Substitutions in a minibinder against a Streptosporangiaceae ATP-binding protein

The target is an ATP-binding protein from Streptosporangiaceae.

Target sequence: MMTLVSSLLTLEFELNSITRARHLVTESAREAGLDGTALEDFVLAVHEALTNAARYGMPPCGVAMWREPGCLICEVSDSGPGIPEEALRPGYPRTRLDFGGRGLWLMDRLAEREVRTGPDGTVLVLRKRFP

Starting binder sequence: MSEEEEVRRLRDMLAAAAEIADPQERFRRYLDIFDEAFLRLDARGGNSERLRRIADEAKAEWERRRQ

Structure prediction before any mutation:
Amino acid sequence: MMTLVSSLLTLEFELNSITRARHLVTESAREAGLDGTALEDFVLAVHEALTNAARYGMPPCGVAMWREPGCLICEVSDSGPGIPEEALRPGYPRTRLDFGGRGLWLMDRLAEREVRTGPDGTVLVLRKRFP
Amino acid sequence: MSEEEEVRRLRDMLAAAAEIADPQERFRRYLDIFDEAFLRLDARGGNSERLRRIADEAKAEWERRRQ
């Protein structure tokens, strides 16, 4: 069978709906087969991405989740001015946001991360391999 | 709601979360508390040291678990 791509979740969110978005991501990831520590790590990484999008981006903000062979993918997007190159450097201090802004380096520790950013917004992709 | 009332409610939520025995439920509750504190802090333009401390406390709990 060729690669199956199945959409598990697609929604728009804003700061006041991060908790609902996170709960839906958690449920979708559990249904897809993540559990235990892998599920917690993935949810924490996604949480950081949602917070970044809502705080630093501009609407519309979106989250989408799907499966690829052996992996769960979550894509978080916003339409803001992008992430400065300085903030993308490994070891960058949390100066961009005094709280909740720890996320870029933490996401790298918890999941595979890819970032595409520019003046039209940011798309952050998180990948978690199934155990 | 006044800042004092928001802070009192969130501190009560932190105290209740600390009593949750199930680690996964406790983890989720700290994230809920952080989201609420973050939202309230943002509504005040970031101008509340007490709300900031609550958000930091909730964050510290899940960071501690990761170490």

Every structure and binding outcome here is computed rather than measured.

1. Problem: Does Arg28Thr, in helix 2 of the starting binder, reduce binding to the target? Solution: No, predicted binding increases. Both side chains only graze target Arg22 and His23, so contacts do not explain the gain. Removing a positive charge near target Arg22 may ease repulsion. This mutant becomes the template, the best design so far and the base for further substitutions.

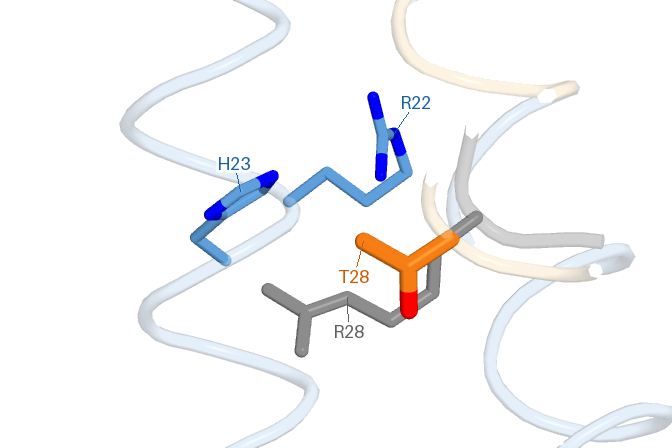
Arg28Thr beside target Arg22 and His23, with the old side chain gray, the new one orange and target residues blue. Here and below, any dashes link polar atoms that lie close in one sampled model; some don't hold up in repeat predictions, and the text doesn't count them.

2. Problem: With Phe38Leu in helix 2 and Glu63Ala in helix 3, would the template lose grip? Solution: No, its modelled grip would tighten. Leucine rests against target Leu15, Thr51 and Arg55 as phenylalanine does, while position 63 gives up a marginal contact with target Leu106. Neither substitution can be credited alone, and both are kept.

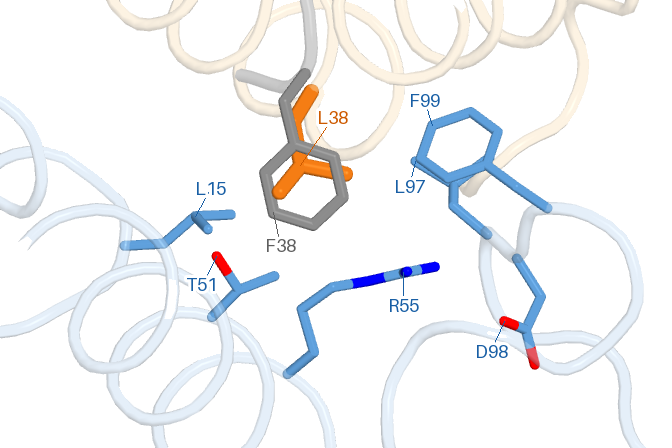
Phe38Leu near target Leu15, Thr51, Arg55 and Phe99.

3. Problem: How would Gln24Leu in helix 2 and Ala60Thr in helix 3 change the interaction? Solution: They are predicted to strengthen it. Position 24 trades glancing contacts for hydrophobic packing against target Leu39, and position 60 stops brushing target Phe99. The packing may help, but its effect is not isolated. Both enter the template.

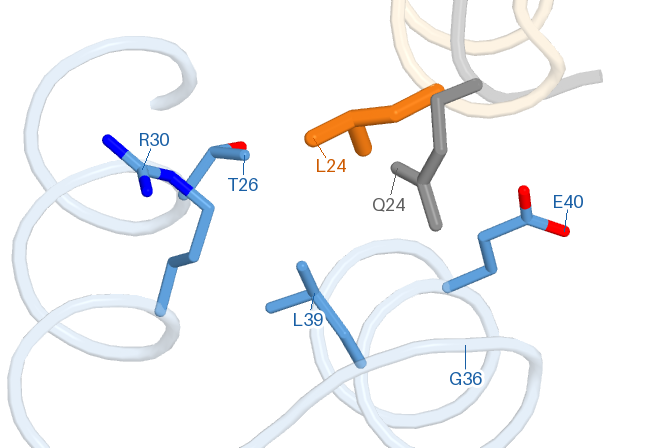
Gln24Leu near target Arg30, Leu39 and Glu40.

4. Problem: Do Leu31Tyr and Leu39Ile, both in helix 2, reduce binding? Solution: Yes, predicted binding falls sharply, and the mutant cannot be placed reliably. Template Leu31 makes a backbone hydrogen bond with target Arg22 and nestles among target Arg22, Leu44 and His47, where tyrosine may be too bulky. Isoleucine could also disturb packing against target Leu15 and Asn16. Neither is kept.

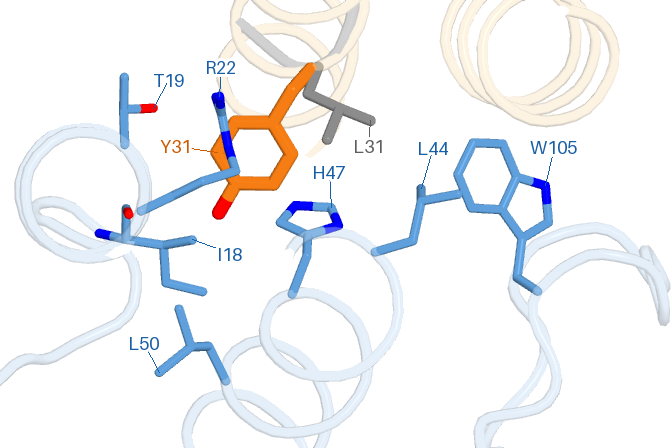
Leu31Tyr laid onto the template's pose, near target Arg22, Leu44 and His47.

5. Problem: If the Leu39Phe mutant were made, would it lose grip? Solution: Yes, its computed grip would loosen. Phenylalanine still meets target Leu15 and Asn16. Binder Asp42 gains a salt bridge to target Arg55, but binder Leu31 loses target Leu44, suggesting that the larger ring shifts the helix. The template stands.

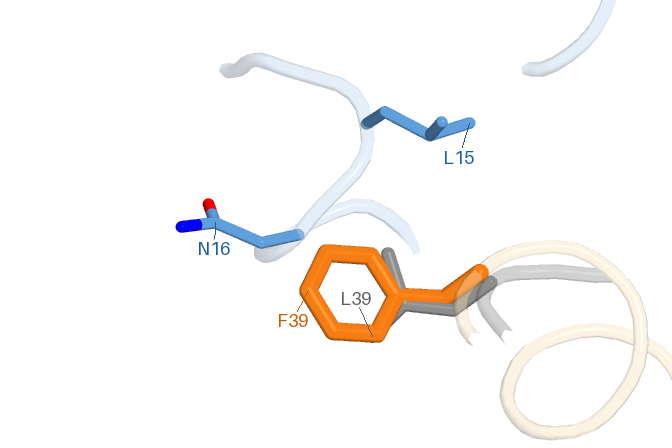
Leu39Phe beside target Leu15 and Asn16.

6. Problem: How would Thr28Met, with Ala55Tyr in helix 3, change the interaction? Solution: It is predicted to become much weaker. Methionine retains target His23 and adds target Thr26, while position 55 has no stable target contact before or after. Binder Leu31 again loses target Leu44, but these small changes hardly explain so large a drop. Both are discarded.

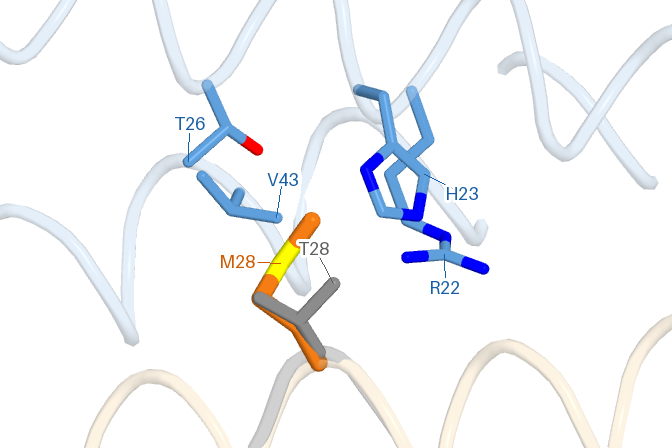
Thr28Met near target Arg22, His23 and Thr26.

7. Problem: Does Leu24Gln, with Trp62Ala in helix 3, reduce binding? Solution: No, modelled binding increases. The restored glutamine hydrogen-bonds to target Arg30 instead of packing against target Leu39, and position 62 lets go of target Leu44. In the binder's terminal loop, Arg65 gains a salt bridge to target Asp41 as binder Arg66 loses its bridges to target Glu40 and Asp41. Either substitution could drive the gain, and both carry forward.

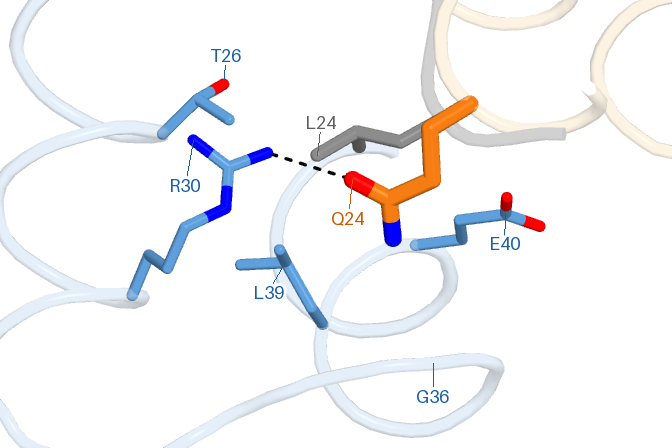
Leu24Gln near target Arg30, Leu39 and Glu40.

8. Problem: With Asp32Gly in helix 2 and Lys59Trp in helix 3, would the template lose grip? Solution: Yes, its predicted grip would loosen greatly, leaving no dependable binding arrangement. Template Asp32 forms a salt bridge with target Arg22 and a hydrogen bond with target His23. Template Lys59 lies against target Leu44 and pairs with target Glu48. Losing these complementary charges probably hurts, and glycine may destabilize the helix. Neither is kept.

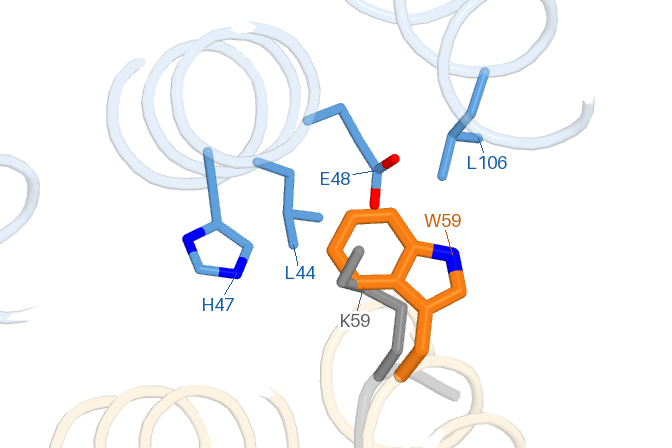
Lys59Trp near target Leu44, His47 and Glu48.

9. Problem: How would Asp35Ser in helix 2 and Arg65Asn in the terminal loop change the interaction? Solution: They are expected to weaken it severely. Template Asp35 hydrogen-bonds to target Thr19 and His47 and forms a salt bridge with target Arg22. The mutant sits differently, its short, neutral serine meeting target Arg102 and Leu106, and position 65 loses target Asp41. The template is unchanged.

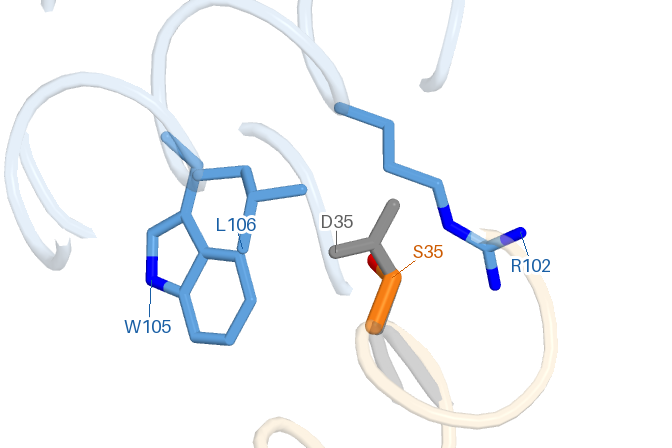
Asp35Ser near target Arg102, Trp105 and Leu106, with the old binder laid onto the new pose.

10. Problem: Do Thr28Gln and Leu38Val reduce binding? Solution: No, predicted binding roughly holds. Glutamine retains target His23 and adds hydrogen bonds to target Arg22 and Thr26. The shorter valine keeps target Arg55 and Phe99 but loses target Leu15. The effects may cancel, or both may be small. The template stays.

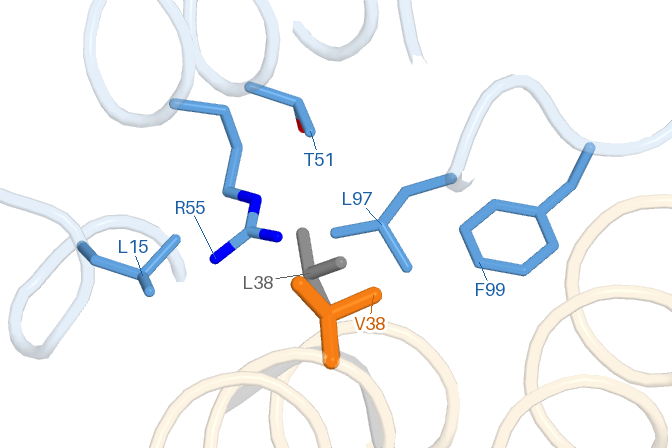
Leu38Val near target Leu15, Arg55 and Phe99.

11. Problem: If the Asp35Tyr mutant were made, would it lose grip? Solution: Yes, its modelled grip would loosen. The binder repositions, with tyrosine against target Arg102, Trp105 and Leu106 in place of aspartate's bonds to target Thr19, Arg22 and His47. This lone substitution suggests that the aspartate helps fix the binder's placement. Tyrosine is not kept.

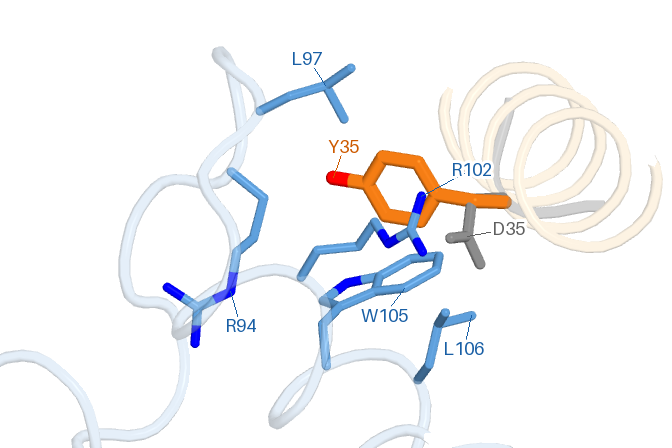
Asp35Tyr near target Arg102, Trp105 and Leu106, with the old binder laid onto the new pose.

12. Problem: How would Gln24Ser and Leu31Trp change the interaction? Solution: They would greatly weaken the predicted interaction, and no trustworthy complex emerges. Serine may be too short for glutamine's hydrogen bond to target Arg30, and tryptophan may overfill leucine's place against target Arg22 and Leu44. Both are dropped.

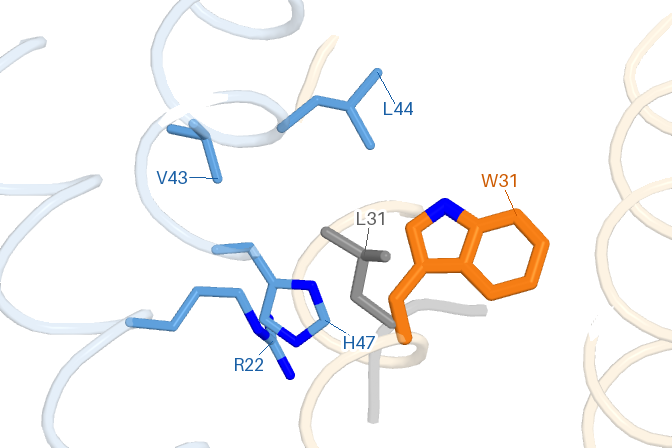
Leu31Trp laid onto the template's pose, near target Arg22, Val43, Leu44 and His47.

13. Problem: Do Phe27Leu and Asp35Lys, both in helix 2, reduce binding? Solution: Yes, computed binding drops steeply. In an altered pose, position 27 moves from target Glu40, Val43 and Leu44 to target Arg22 and His47. Lysine abandons aspartate's partners and pairs with target Glu48, plausibly because target Arg22 repels it. The template stands.

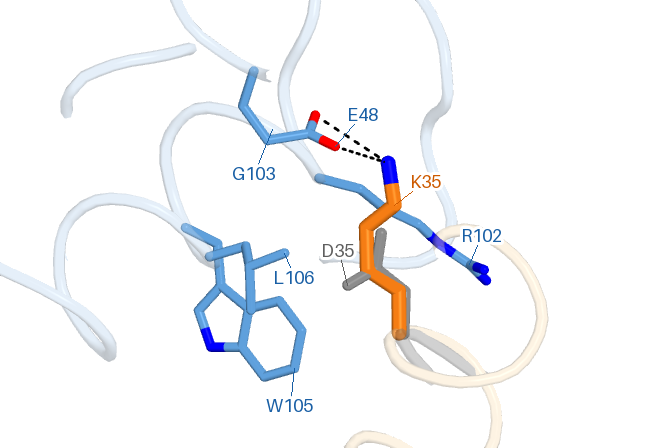
Asp35Lys near target Glu48, Arg102 and Trp105, with the old binder laid onto the new pose.

14. Problem: With Phe34Trp and Asp35Gln in helix 2, would the template lose grip? Solution: Yes, its predicted grip would be far looser. Position 34 shifts from target His47 and Phe99 to target Leu44, His47 and Glu48. Neutral glutamine swaps aspartate's network for target Ile18 and the backbone of target Leu15. Binder Leu31 and Asp32 also lose hydrogen bonds, suggesting disruption along the helix. Neither is kept.

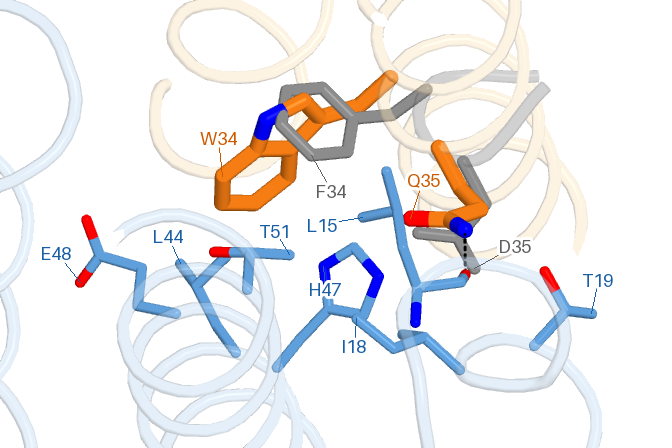
Asp35Gln and Phe34Trp near target Leu15, Ile18, Leu44 and His47.

15. Problem: How would Phe27Leu alone change the interaction? Solution: The predicted interaction likely would not change. Leucine keeps target Glu40 and Leu44 but loses target Val43. Binder Gln24 picks up target Glu40, and binder Phe34 picks up target Thr51. This tolerance points to Asp35Lys as the main cause of mutant 13's decline. The template retains phenylalanine.

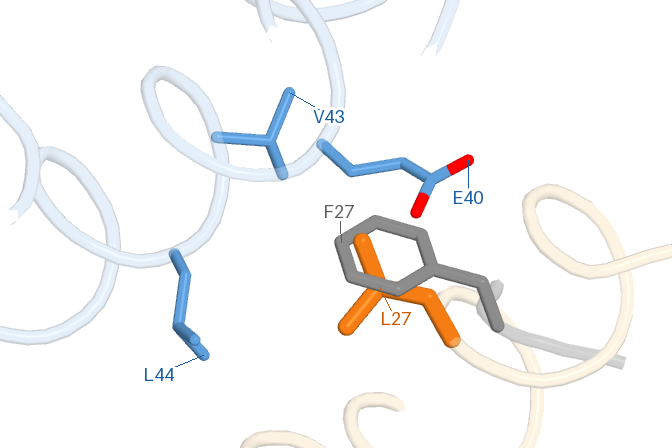
Phe27Leu beside target Glu40, Val43 and Leu44.

16. Problem: Do Gln24Asn and Asp32Ser reduce binding? Solution: Yes, modelled binding falls heavily, and the binder's placement becomes uncertain. Asparagine may fall short of target Arg30, and serine cannot reproduce aspartate's salt bridge to target Arg22. Their separate costs are unknown, and neither is adopted.

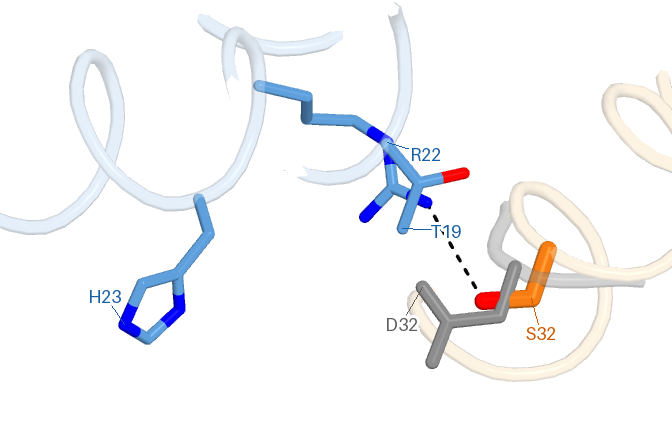
Asp32Ser near target Thr19, Arg22 and His23.

The best design overall is mutant 7, predicted to bind far better than the start. It carries Arg28Thr, Phe38Leu, Ala60Thr, Trp62Ala and Glu63Ala, with position 24 back at glutamine.

Final binder sequence: MSEEEEVRRLRDMLAAAAEIADPQERFTRYLDIFDEALLRLDARGGNSERLRRIADEAKTEAARRRQ

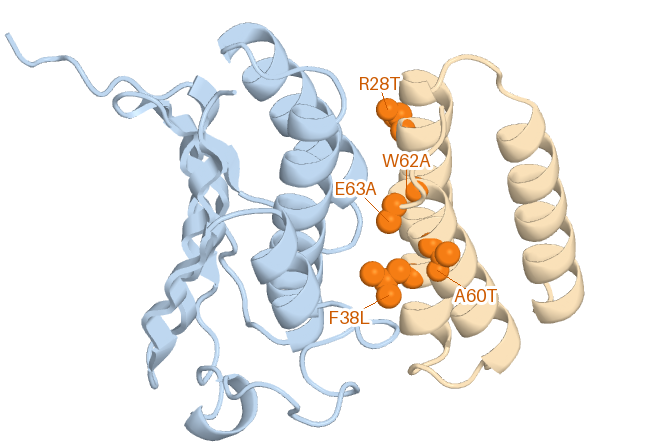
The whole final complex, with the target pale blue, the binder pale orange and side chains that differ from the start as orange spheres.

The predictions favor a binder whose helix 2 offers Asp32 and Asp35 to the target's Thr19, Arg22, His23 and His47. Around these acids they favor hydrophobic side chains: leucine at 31 against target Arg22 and Leu44, leucines at 38 and 39 by target Leu15, phenylalanine at 34 against target His47 and Phe99, and phenylalanine or leucine at 27. Threonine suits position 28 better than arginine. Binder Gln24, Lys59 and Arg65 supply polar partners for target Arg30, Glu48 and Asp41, though none is tested alone.

The predictions disfavor replacing binder Asp35 or putting phenylalanine at binder position 39. On the weaker evidence of paired substitutions, they also argue against large aromatics at 31, losing the acid at 32, and combining methionine at 28 with tyrosine at 55.